A tyrosine sat in the middle of the site, on a helix, with hydrophobic side chains beside it and a run of acidic ones just beyond. It belonged to the target, a RelE/StbE family mRNA interferase toxin from a type II toxin-antitoxin system of Spirochaetota. All structures and outcomes here came from computation, and none from experiment.

Target sequence: MTVKKYKINIYPSAEKDLLEIKEYFVNKLKTSPNNLFQKFYDSLDLLEFNPTIHSLVKDTYLNQLGYRMYPIDNFLVFYVIVNDEIQIHRFLYGKRDYLLIL

Starting binder, a nanobody: QVQLQESGGGLVQAGGSLRLSCTTSGLTSSYYTLSWFRQAPGEEREFVGAIDWLTGTTDYADSVKGRFTISRDNAKNTFYLQMNSLKTEDTAVYYCAATTKYLPSRVSDMDYWGQGTQVTVSS

Predicted complex (target, then binder):
């Protein structure tokens, strides 16, 4: 039996979010983001084989667009599943109003 | 198909510098870690350093910290190992490698390998 493996696509918007988080950790907090990024990469391994493991966002508009989200520490990862591809759209600090940003 | 190809190896005097290149093709994700390893005759392949492509974060083995620097050129799909203050014990075949794990240092963590380039440091 072949286990289906979904392709992970890190969108430019999520890449930009990650670079801003790195800058914040290094420049403002004076600490390493490595533990956070390790957890993020581990979460992608899980998604590759379990794309629906996280629930759809409850907001009606984002739900209809197919957004799913999950936490890593104080951050939220937002993704959609399109065909055999998992698109990582955003990586946001959890206290931000993601309804205004997405 | 992922392919990695090293270049820039050669003979250099101790205390000198050399820059290795690794050209990548077929990498379809932006979250690869790209690494350098080396293997001296009769020894196991050992970690030299790595760069996370997505974030640009680097890590180095203790034996090369302060002497070696990894950088990347996204436009050329190439990353580099700048080796300064070379010592005879840096003599080895140098390999580039790739994985989707975050900044790992073990040979077993790598998914793809280049064919290697020889670096020889003479006294």
């Amino acid at each position: 039996m072949t286990v289906k493996k979904y392709k992970i696509n890190i969108y430019p918007s999520a890449e930009k979010d990650l670079l801003e988080i790195k800058e914040y950790f290094v420049n403002k907090l004076k600490t390493s983001p490595n533990n956070l990024f390790q957890k993020f990469y581990d979460s992608l391994d899980l998604l590759e084989f379990n794309p629906t493991i996280h629930s759809l966002v409850k907001d009606t508009y984002l739900n209809q667009l197919g957004y799913r989200m999950y936490p890593i520490d104080n951050f939220l990862v937002f993704y959609v599943i399109v065909n055999d591809e998992i698109q990582i759209h955003r990586f946001l600090y959890g206290k931000r109003d993601y309804l205004l940003i997405l | 198909q992922v392919q990695l190809q090293e270049s820039g190896g050669g003979l250099v005097q101790a205390g000198g510098s050399l820059r290795l290149s690794c050209t990548t093709s077929g990498l379809t994700s932006s979250y690869y870690t790209l690494s350098w390893f080396r293997q001296a005759p009769g020894e196991e392949r050992e970690f030299v350093g790595a760069i996370d492509w997505l974030t640009g974060t680097t890590d180095y083995a203790d034996s090369v910290k302060g002497r070696f620097t990894i950088s990347r050129d996204n436009a050329k799909n190439t990353f580099y190992l700048q080796m300064n203050s070379l010592k005879t014990e840096d003599t080895a075949v140098y390999y580039c490698a790739a994985t989707t794990k975050y900044l790992p240092s073990r040979v077993s963590d790598m998914d793809y390998w280049g064919q290697g380039t020889q670096v020889t440091v003479s006294s």

Residues are numbered sequentially along each chain, not by an antibody scheme. That tyrosine, the target's Tyr41, met all three of the binder's CDR loops. In CDR1, Tyr31 lay against it and the target's Ile8, Ile10 and Leu44, and hydrogen-bonded to Glu48. In CDR2, Asp52 hydrogen-bonded to Tyr41, Leu54 covered the target's Ile10, Glu15 and Leu18, and Thr55 touched the target's Phe37 while its backbone bonded to Lys22. In CDR3, Tyr102 rested on the target's Asn34, Phe37, Gln38 and Tyr41, with a hydrogen bond to Asn34.

At each step, a script mutated the best design so far, called the parent.

## Step 1: Ser29

With arginine in place of Ser29, the binder was predicted to bind more weakly than its parent, and the mutation was dropped. This CDR1 serine had no lasting contact with the target. Arginine formed salt bridges with the target's Asp45 and Glu48, but also approached the positive Lys5. Its bulk or that repulsion may have outweighed the new pairings.

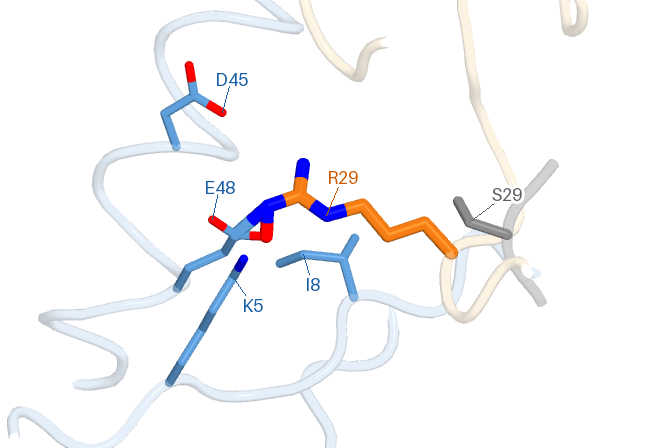
Arginine (orange) in place of Ser29 (gray), with the target's Lys5, Ile8, Asp45 and Glu48 in blue. Dashes in these pictures mark polar contacts in a single prediction; the text counts only contacts that most of the models share.

## Step 2: Leu54

Lysine in place of Leu54 was predicted to be very detrimental to binding, so the parent stayed. The CDR2 leucine had nestled against the target's Ile10, Glu15 and Leu18, whereas the variant could not be placed reliably. Even with a glutamate nearby, this largely greasy patch was probably a costly place to bury a charge.

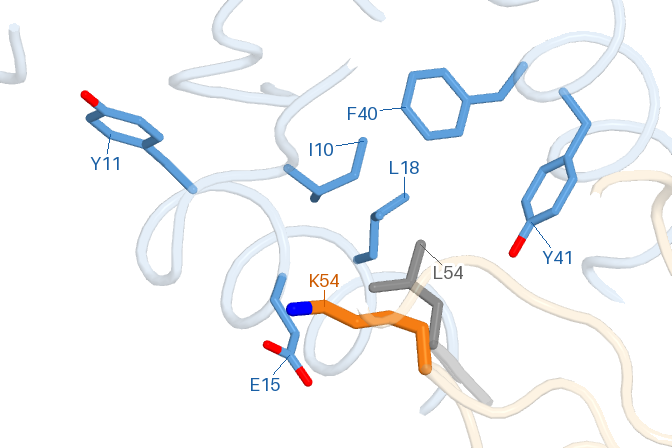
Lysine in place of Leu54, laid onto the parent's pose near the target's Ile10, Glu15, Leu18 and Tyr41.

## Step 3: Ser30

With valine in place of Ser30, predicted binding fell sharply, and serine was retained. It had only grazed the target's Ile10 from CDR1, yet the variant had no convincing binding mode. Valine adds branching and removes a hydroxyl, but so light a contact did not explain the loss.

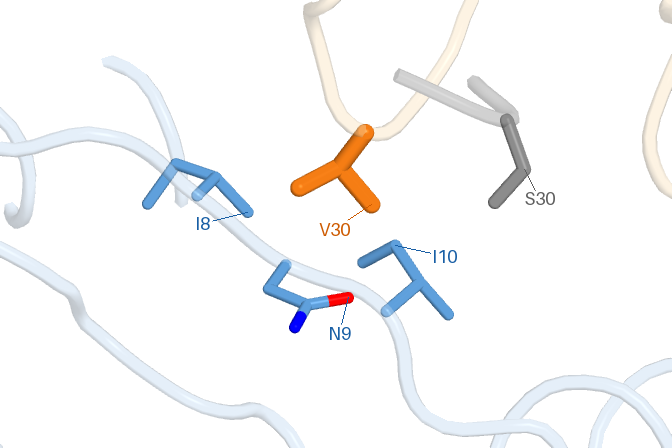
Valine in place of Ser30, laid onto the parent's pose beside the target's Ile8, Asn9 and Ile10.

## Step 4: Leu54, Gly56 and Tyr102

Lysine in place of Leu54, proline in place of Gly56 and phenylalanine in place of Tyr102 together had a strongly unfavorable predicted effect. No dependable complex emerged, and none was kept. Proline would restrict CDR2 where glycine had brushed the target's Lys22, and phenylalanine lacks the hydroxyl available to bond with the target's Asn34. The lysine had already done comparable damage alone, however, so the other mutations could not be judged.

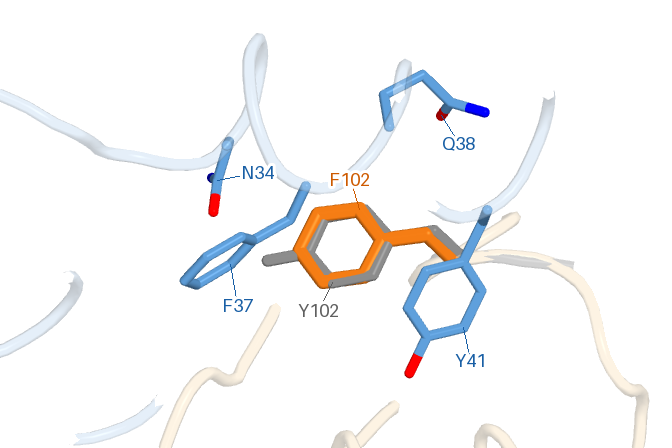
Phenylalanine in place of Tyr102, laid onto the parent's pose with the target's Asn34, Phe37, Gln38 and Tyr41.

## Step 5: Leu54 and Tyr102

Introduced together, phenylalanine in place of Leu54 and isoleucine in place of Tyr102 were a major setback for modelled binding and were discarded. The leucine had fitted against the target's Ile10 and Leu18, and the tyrosine along the helix from Asn34 to Tyr41. The variant's position was uncertain. Both replacements were hydrophobic, which suggested that shape mattered too, at one position or both.

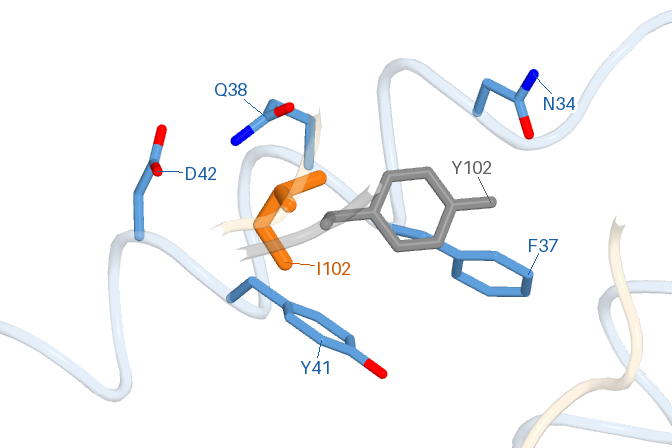
Isoleucine in place of Tyr102, laid onto the parent's pose by the target's Asn34, Phe37, Gln38 and Tyr41.

## Step 6: Leu103

The variant with lysine in place of Leu103 was expected to bind far more weakly than the parent, which stood. This CDR3 leucine had only skimmed the target's Asn34, yet no trustworthy pose remained without it. It may have helped support the loop next to the binder's Tyr102, though the contacts did not show this.

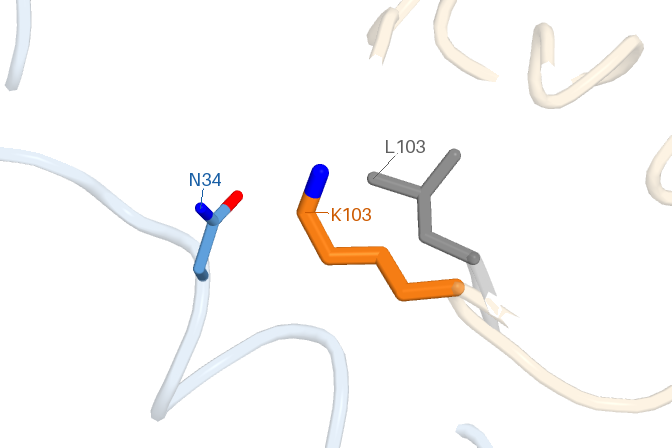
Lysine in place of Leu103, with the target's Asn34.

## Step 7: Ser29

Tryptophan in place of Ser29 was very harmful to modelled binding and was rejected. Serine had no regular partner on the target, and the tryptophan variant found no clear seat. Taken with the arginine result, this hinted that large side chains suited this part of CDR1 poorly.

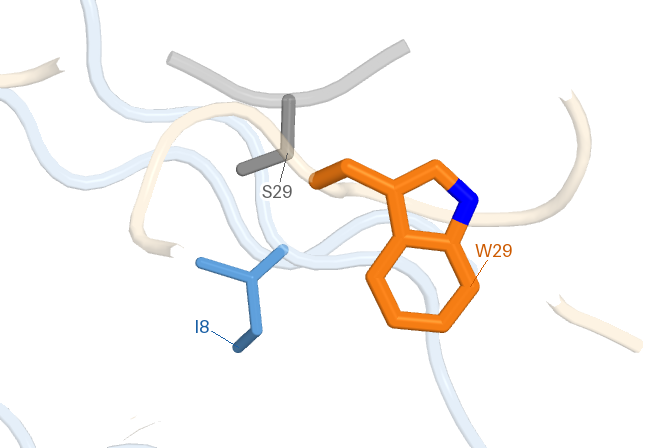
Tryptophan in place of Ser29, with the target's Ile8.

## Step 8: Asp109

With glutamate in place of Asp109, predicted binding was essentially unchanged, and the parent was kept. Neither side chain engaged the target consistently from this CDR3 position, so lengthening it while preserving its charge probably mattered little.

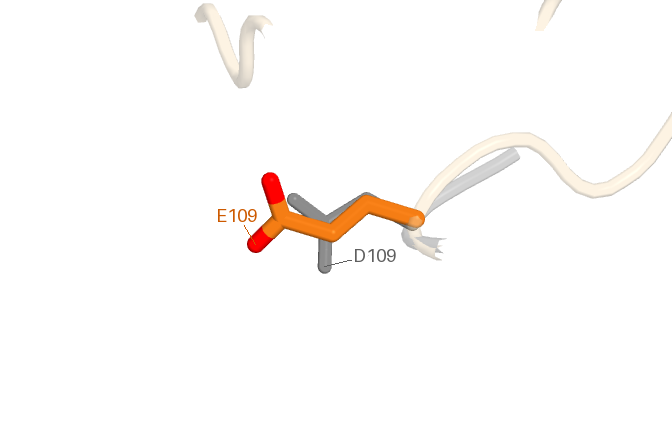
Glutamate in place of Asp109, with no target residue near enough to draw.

## Step 9: Thr57

The computed effect of serine in place of Thr57 was favorable, and this variant became the parent. Threonine had made only glancing contact with the target's Lys22 and Asn34, while serine hydrogen-bonded to Lys22. Losing a methyl group may have freed this CDR2 hydroxyl to face the lysine.

Other contacts shifted too. The binder's Tyr31 and Thr100 gained hydrogen bonds to the target's Asp45, and the binder's Asp52 settled against Tyr41. Meanwhile Tyr31 eased off the target's Ile10, and Tyr102 lost its bond to the target's Asn34.

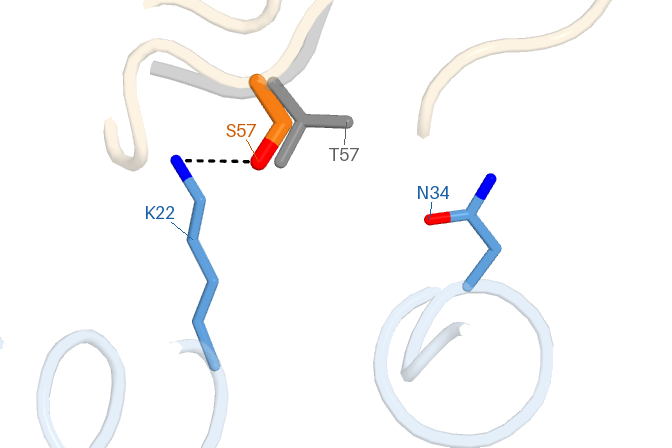
Serine in place of Thr57, with the target's Lys22 and Asn34.

## Step 10: Lys101

Introduced into the new parent, arginine in place of Lys101 was a setback for predicted binding and was not kept. Both side chains scarcely reached the target's Tyr41 from CDR3. The binder's Tyr102 regained its bond to the target's Asn34 but lost a backbone bond to Gln38, and the binder's Tyr31 and Thr100 let go of the target's Asp45. The cost therefore seemed indirect.

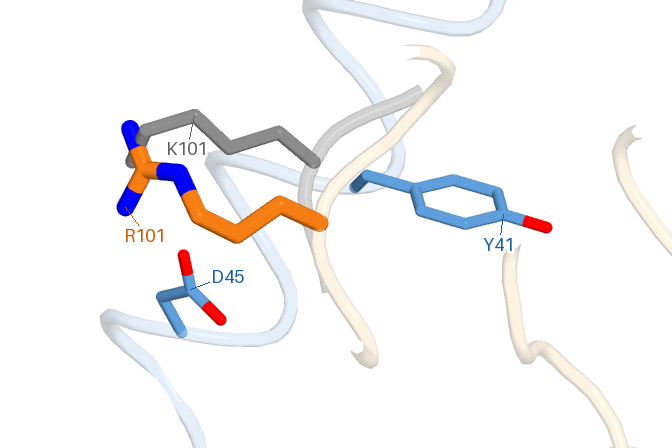
Arginine in place of Lys101, with the target's Tyr41 and Asp45.

## Step 11: Tyr31

With glycine in place of Tyr31, the binder was expected to bind far more weakly, so tyrosine stayed. Its ring had lain against the target's Ile8, Tyr41 and Leu44, with hydrogen bonds reaching Asp45 and Glu48. Glycine has no side chain to do either job, and the absence of a credible complex suggested that CDR1 had lost an anchor.

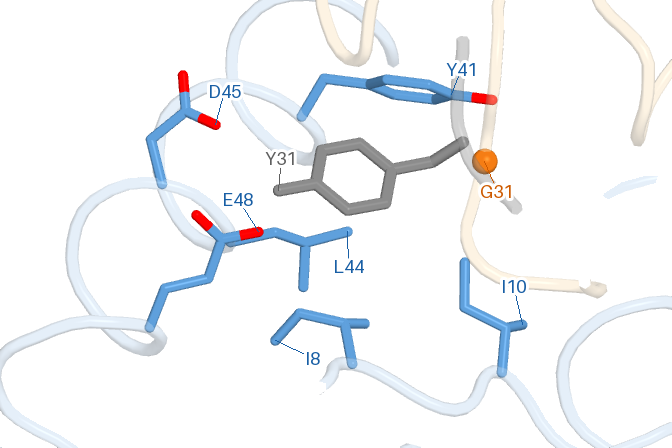
Glycine in place of Tyr31, with the target's Ile8, Ile10, Tyr41, Leu44, Asp45 and Glu48.

## Step 12: Ser29, Tyr32 and Gly56

Leucine in place of Ser29, arginine in place of Tyr32 and lysine in place of Gly56 were together predicted to be very detrimental to binding, and all were dropped. The original CDR1 and CDR2 residues had lightly touched the target's Glu48, Tyr41 and Lys22, respectively. The variant had no reliable pose. Extra bulk, a lost aromatic ring and a positive charge near Lys22 were all plausible causes, but could not be separated.

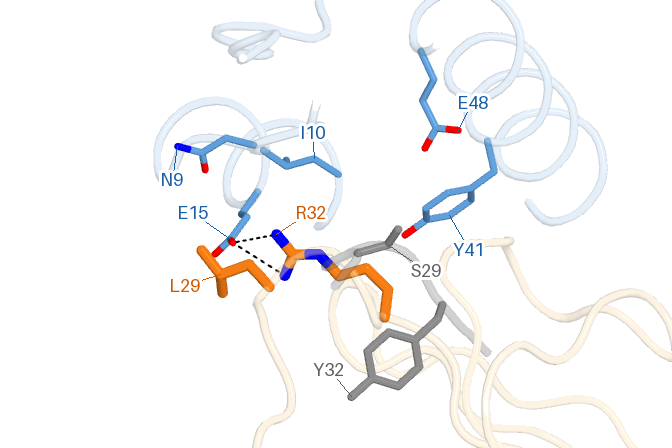
Arginine in place of Tyr32 and leucine in place of Ser29, with the target's Asn9, Ile10, Glu15, Tyr41 and Glu48.

## Step 13: Leu54 and Thr100

With isoleucine in place of Leu54 and lysine in place of Thr100, predicted binding improved, and both were carried forward. In CDR2, isoleucine kept the packing against the target's Ile10, Glu15 and Leu18, though not leucine's contact with Tyr41. In CDR3, lysine traded a hydrogen bond to the target's Asp45 for a salt bridge with Glu48, despite the nearby Lys5. The binder's Ser30 also gained a bond to the target's Glu15. Either mutation, or both, could have supplied the benefit.

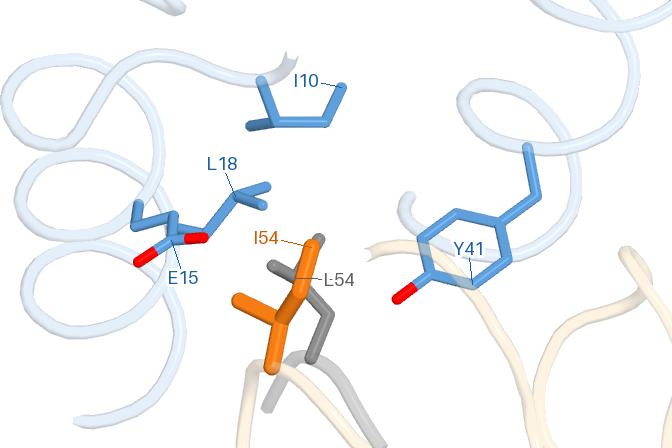
Isoleucine in place of Leu54, with the target's Ile10, Glu15, Leu18 and Tyr41.

## Step 14: Lys100 and Tyr102

Serine in place of Lys100 and valine in place of Tyr102 had a severely unfavorable computed effect, leaving the parent in place. No well-defined complex was obtained. Serine could not form the salt bridge to the target's Glu48, and valine was probably too small to cover Asn34, Phe37, Gln38 and Tyr41 as the ring had. How the loss divided between these CDR3 positions was unknown.

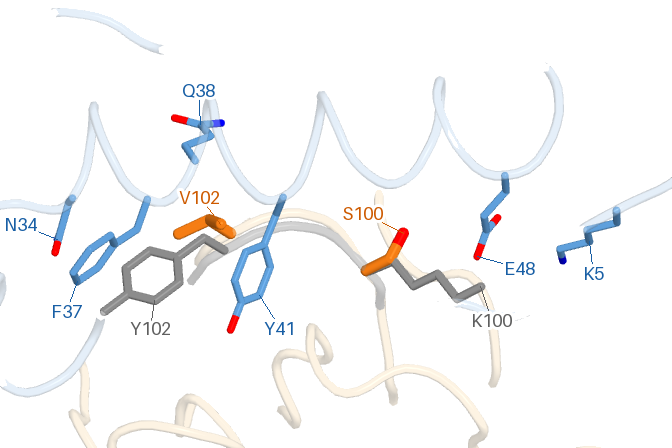
Valine in place of Tyr102 and serine in place of Lys100, laid onto the parent's pose with the target's Lys5, Phe37, Tyr41 and Glu48.

## Step 15: Lys100

Introduced alone, arginine in place of Lys100 was an improvement for modelled binding and entered the parent. Like lysine, it paired with the target's Glu48 while lying near Lys5. Its broad, flat guanidinium group may have met the carboxylate better, but the unchanged contacts did not explain the gain.

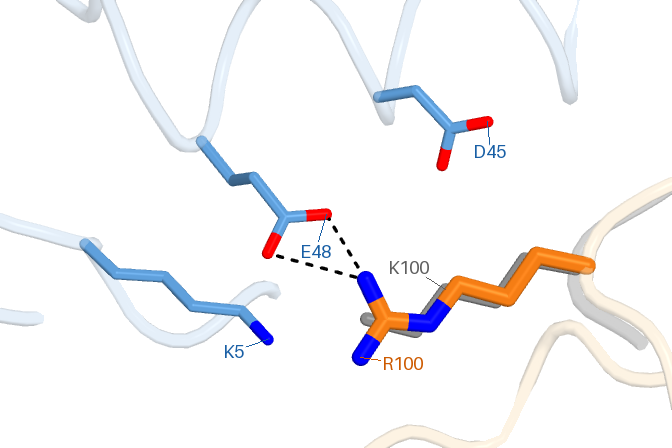
Arginine in place of Lys100, with the target's Lys5, Asp45 and Glu48.

## Step 16: Ser57

The variant with asparagine in place of Ser57 was predicted to bind more weakly and was set aside. Asparagine kept the hydrogen bond to the target's Lys22 and added packing against it, but the binder's Tyr102 lost its backbone bond to the target's Gln38. Since serine had also outdone threonine, this CDR2 position appeared to prefer a small side chain.

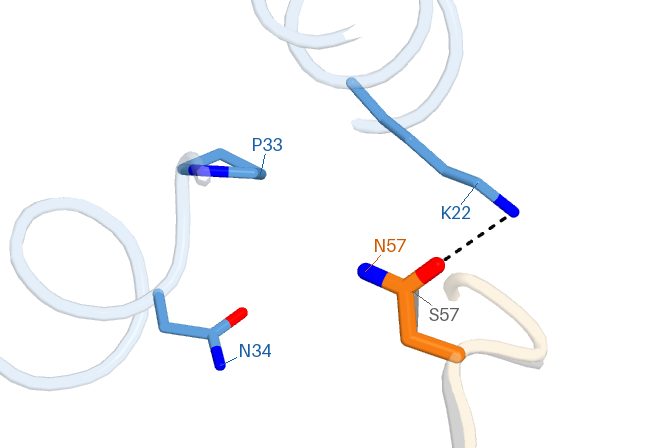
Asparagine in place of Ser57, with the target's Lys22, Pro33 and Asn34.

## Step 17: Tyr32

Aspartate in place of Tyr32 was expected to be highly detrimental to binding, and tyrosine was retained. It had made only faint contact with the target's Tyr41, yet the variant could not be positioned with any certainty. The ring may have braced CDR1, or a negative charge may have been unwelcome near the target's acidic helix.

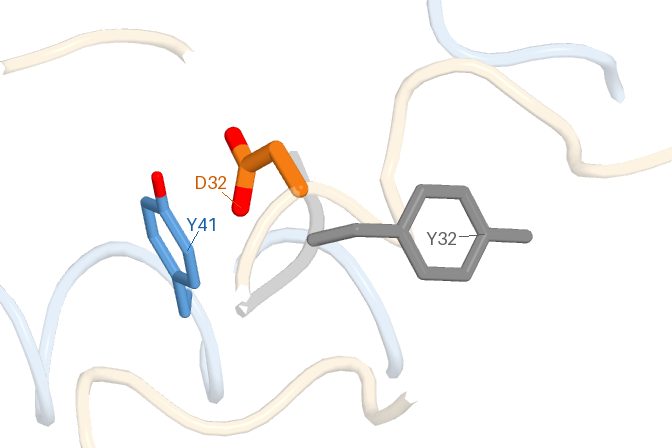
Aspartate in place of Tyr32, laid onto the parent's pose beside the target's Tyr41.

## Step 18: Tyr31

With phenylalanine in place of Tyr31, predicted binding was reduced, and the parent stayed. The ring still lay against the target's Ile8, Ile10, Tyr41 and Leu44, but the hydrogen bonds to Asp45 and Glu48 went with the hydroxyl. The loss was milder than with glycine, suggesting that the ring held the pose and the hydroxyl added to it.

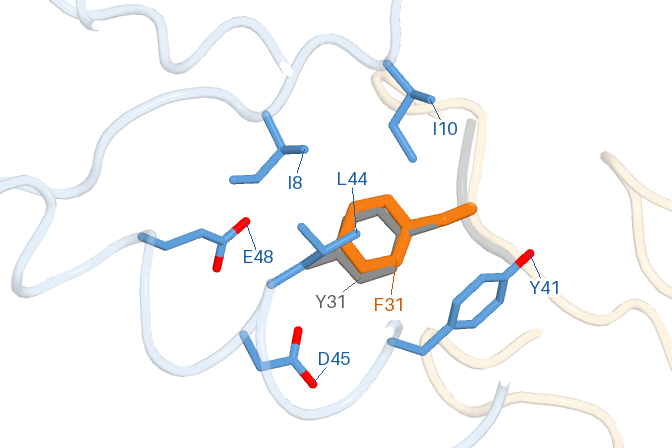
Phenylalanine in place of Tyr31, with the target's Ile8, Ile10, Tyr41, Leu44, Asp45 and Glu48.

## Step 19: Trp53, Gly56 and Lys101

Arginine in place of Trp53, aspartate in place of Gly56 and arginine in place of Lys101 had a favorable predicted effect, and all were kept. In CDR2, where tryptophan had no stable contact, Arg53 formed a salt bridge with the target's Glu15. Asp56, like glycine, only brushed the target's Lys22. In CDR3, Arg101 turned a slight contact with the target's Asp42 into a salt bridge.

The binder's Ser30 moved its hydrogen bonding from the target's Glu15 to the backbone of Ile8 and Ile10, while the binder's Tyr31 lost its bonds to the target's Asp45 and Glu48. No single mutation could take the credit. Arg101 alone had been unfavorable in an earlier parent, so either its surroundings changed its value or its companions made up for it.

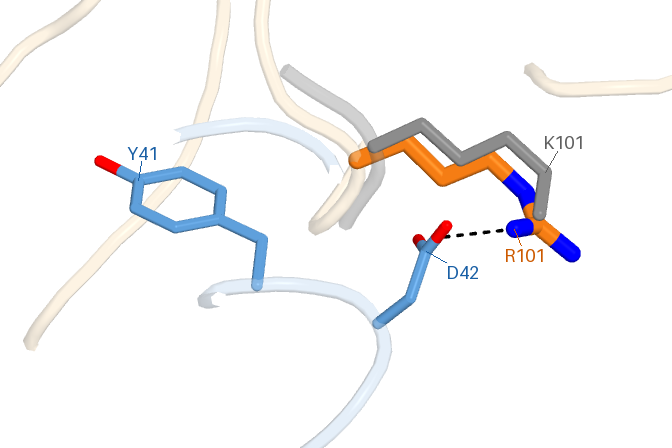
Arginine in place of Lys101, with the target's Tyr41 and Asp42.

## What the target favored

The best design came from step 19: QVQLQESGGGLVQAGGSLRLSCTTSGLTSSYYTLSWFRQAPGEEREFVGAIDRITDSTDYADSVKGRFTISRDNAKNTFYLQMNSLKTEDTAVYYCAATRRYLPSRVSDMDYWGQGTQVTVSS

It differed from the start by Arg53, Ile54, Asp56, Ser57, Arg100 and Arg101, and was predicted to bind far better, with a confidently modelled interface.

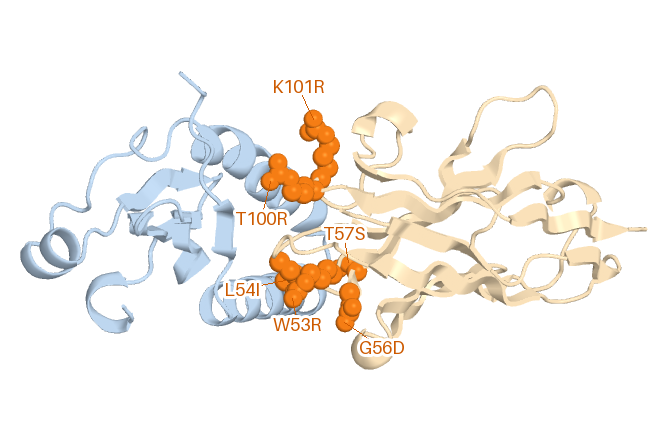
The final complex, with the target in pale blue, the binder in pale orange and the side chains that differ from the start as orange spheres.

The predictions favored a core of binder aromatics around the target's Tyr41: tyrosine at 31, better than phenylalanine, and apparently tyrosine at 102, although that was only replaced alongside other mutations. Position 54 suited a branched aliphatic side chain against the target's Ile10 and Leu18. The binder's Asp52 and Thr55 made contacts in both the first and final designs but were never tested.

Around that core, the predictions favored small serines at binder positions 30 and 57, bonding to the target's strand backbone and Lys22. They also favored arginine at 100 facing the target's Glu48 and, as part of a combined change, arginines at 53 and 101 facing its Glu15 and Asp42.

They disfavored bulk at binder position 29, valine at 30, aspartate at 32, lysine at 54 or 103, and removal of the ring at 31. Positive charge appeared to help only at certain positions facing the target's acidic rim, with the hydrophobic core and its lightly touching neighbors left intact.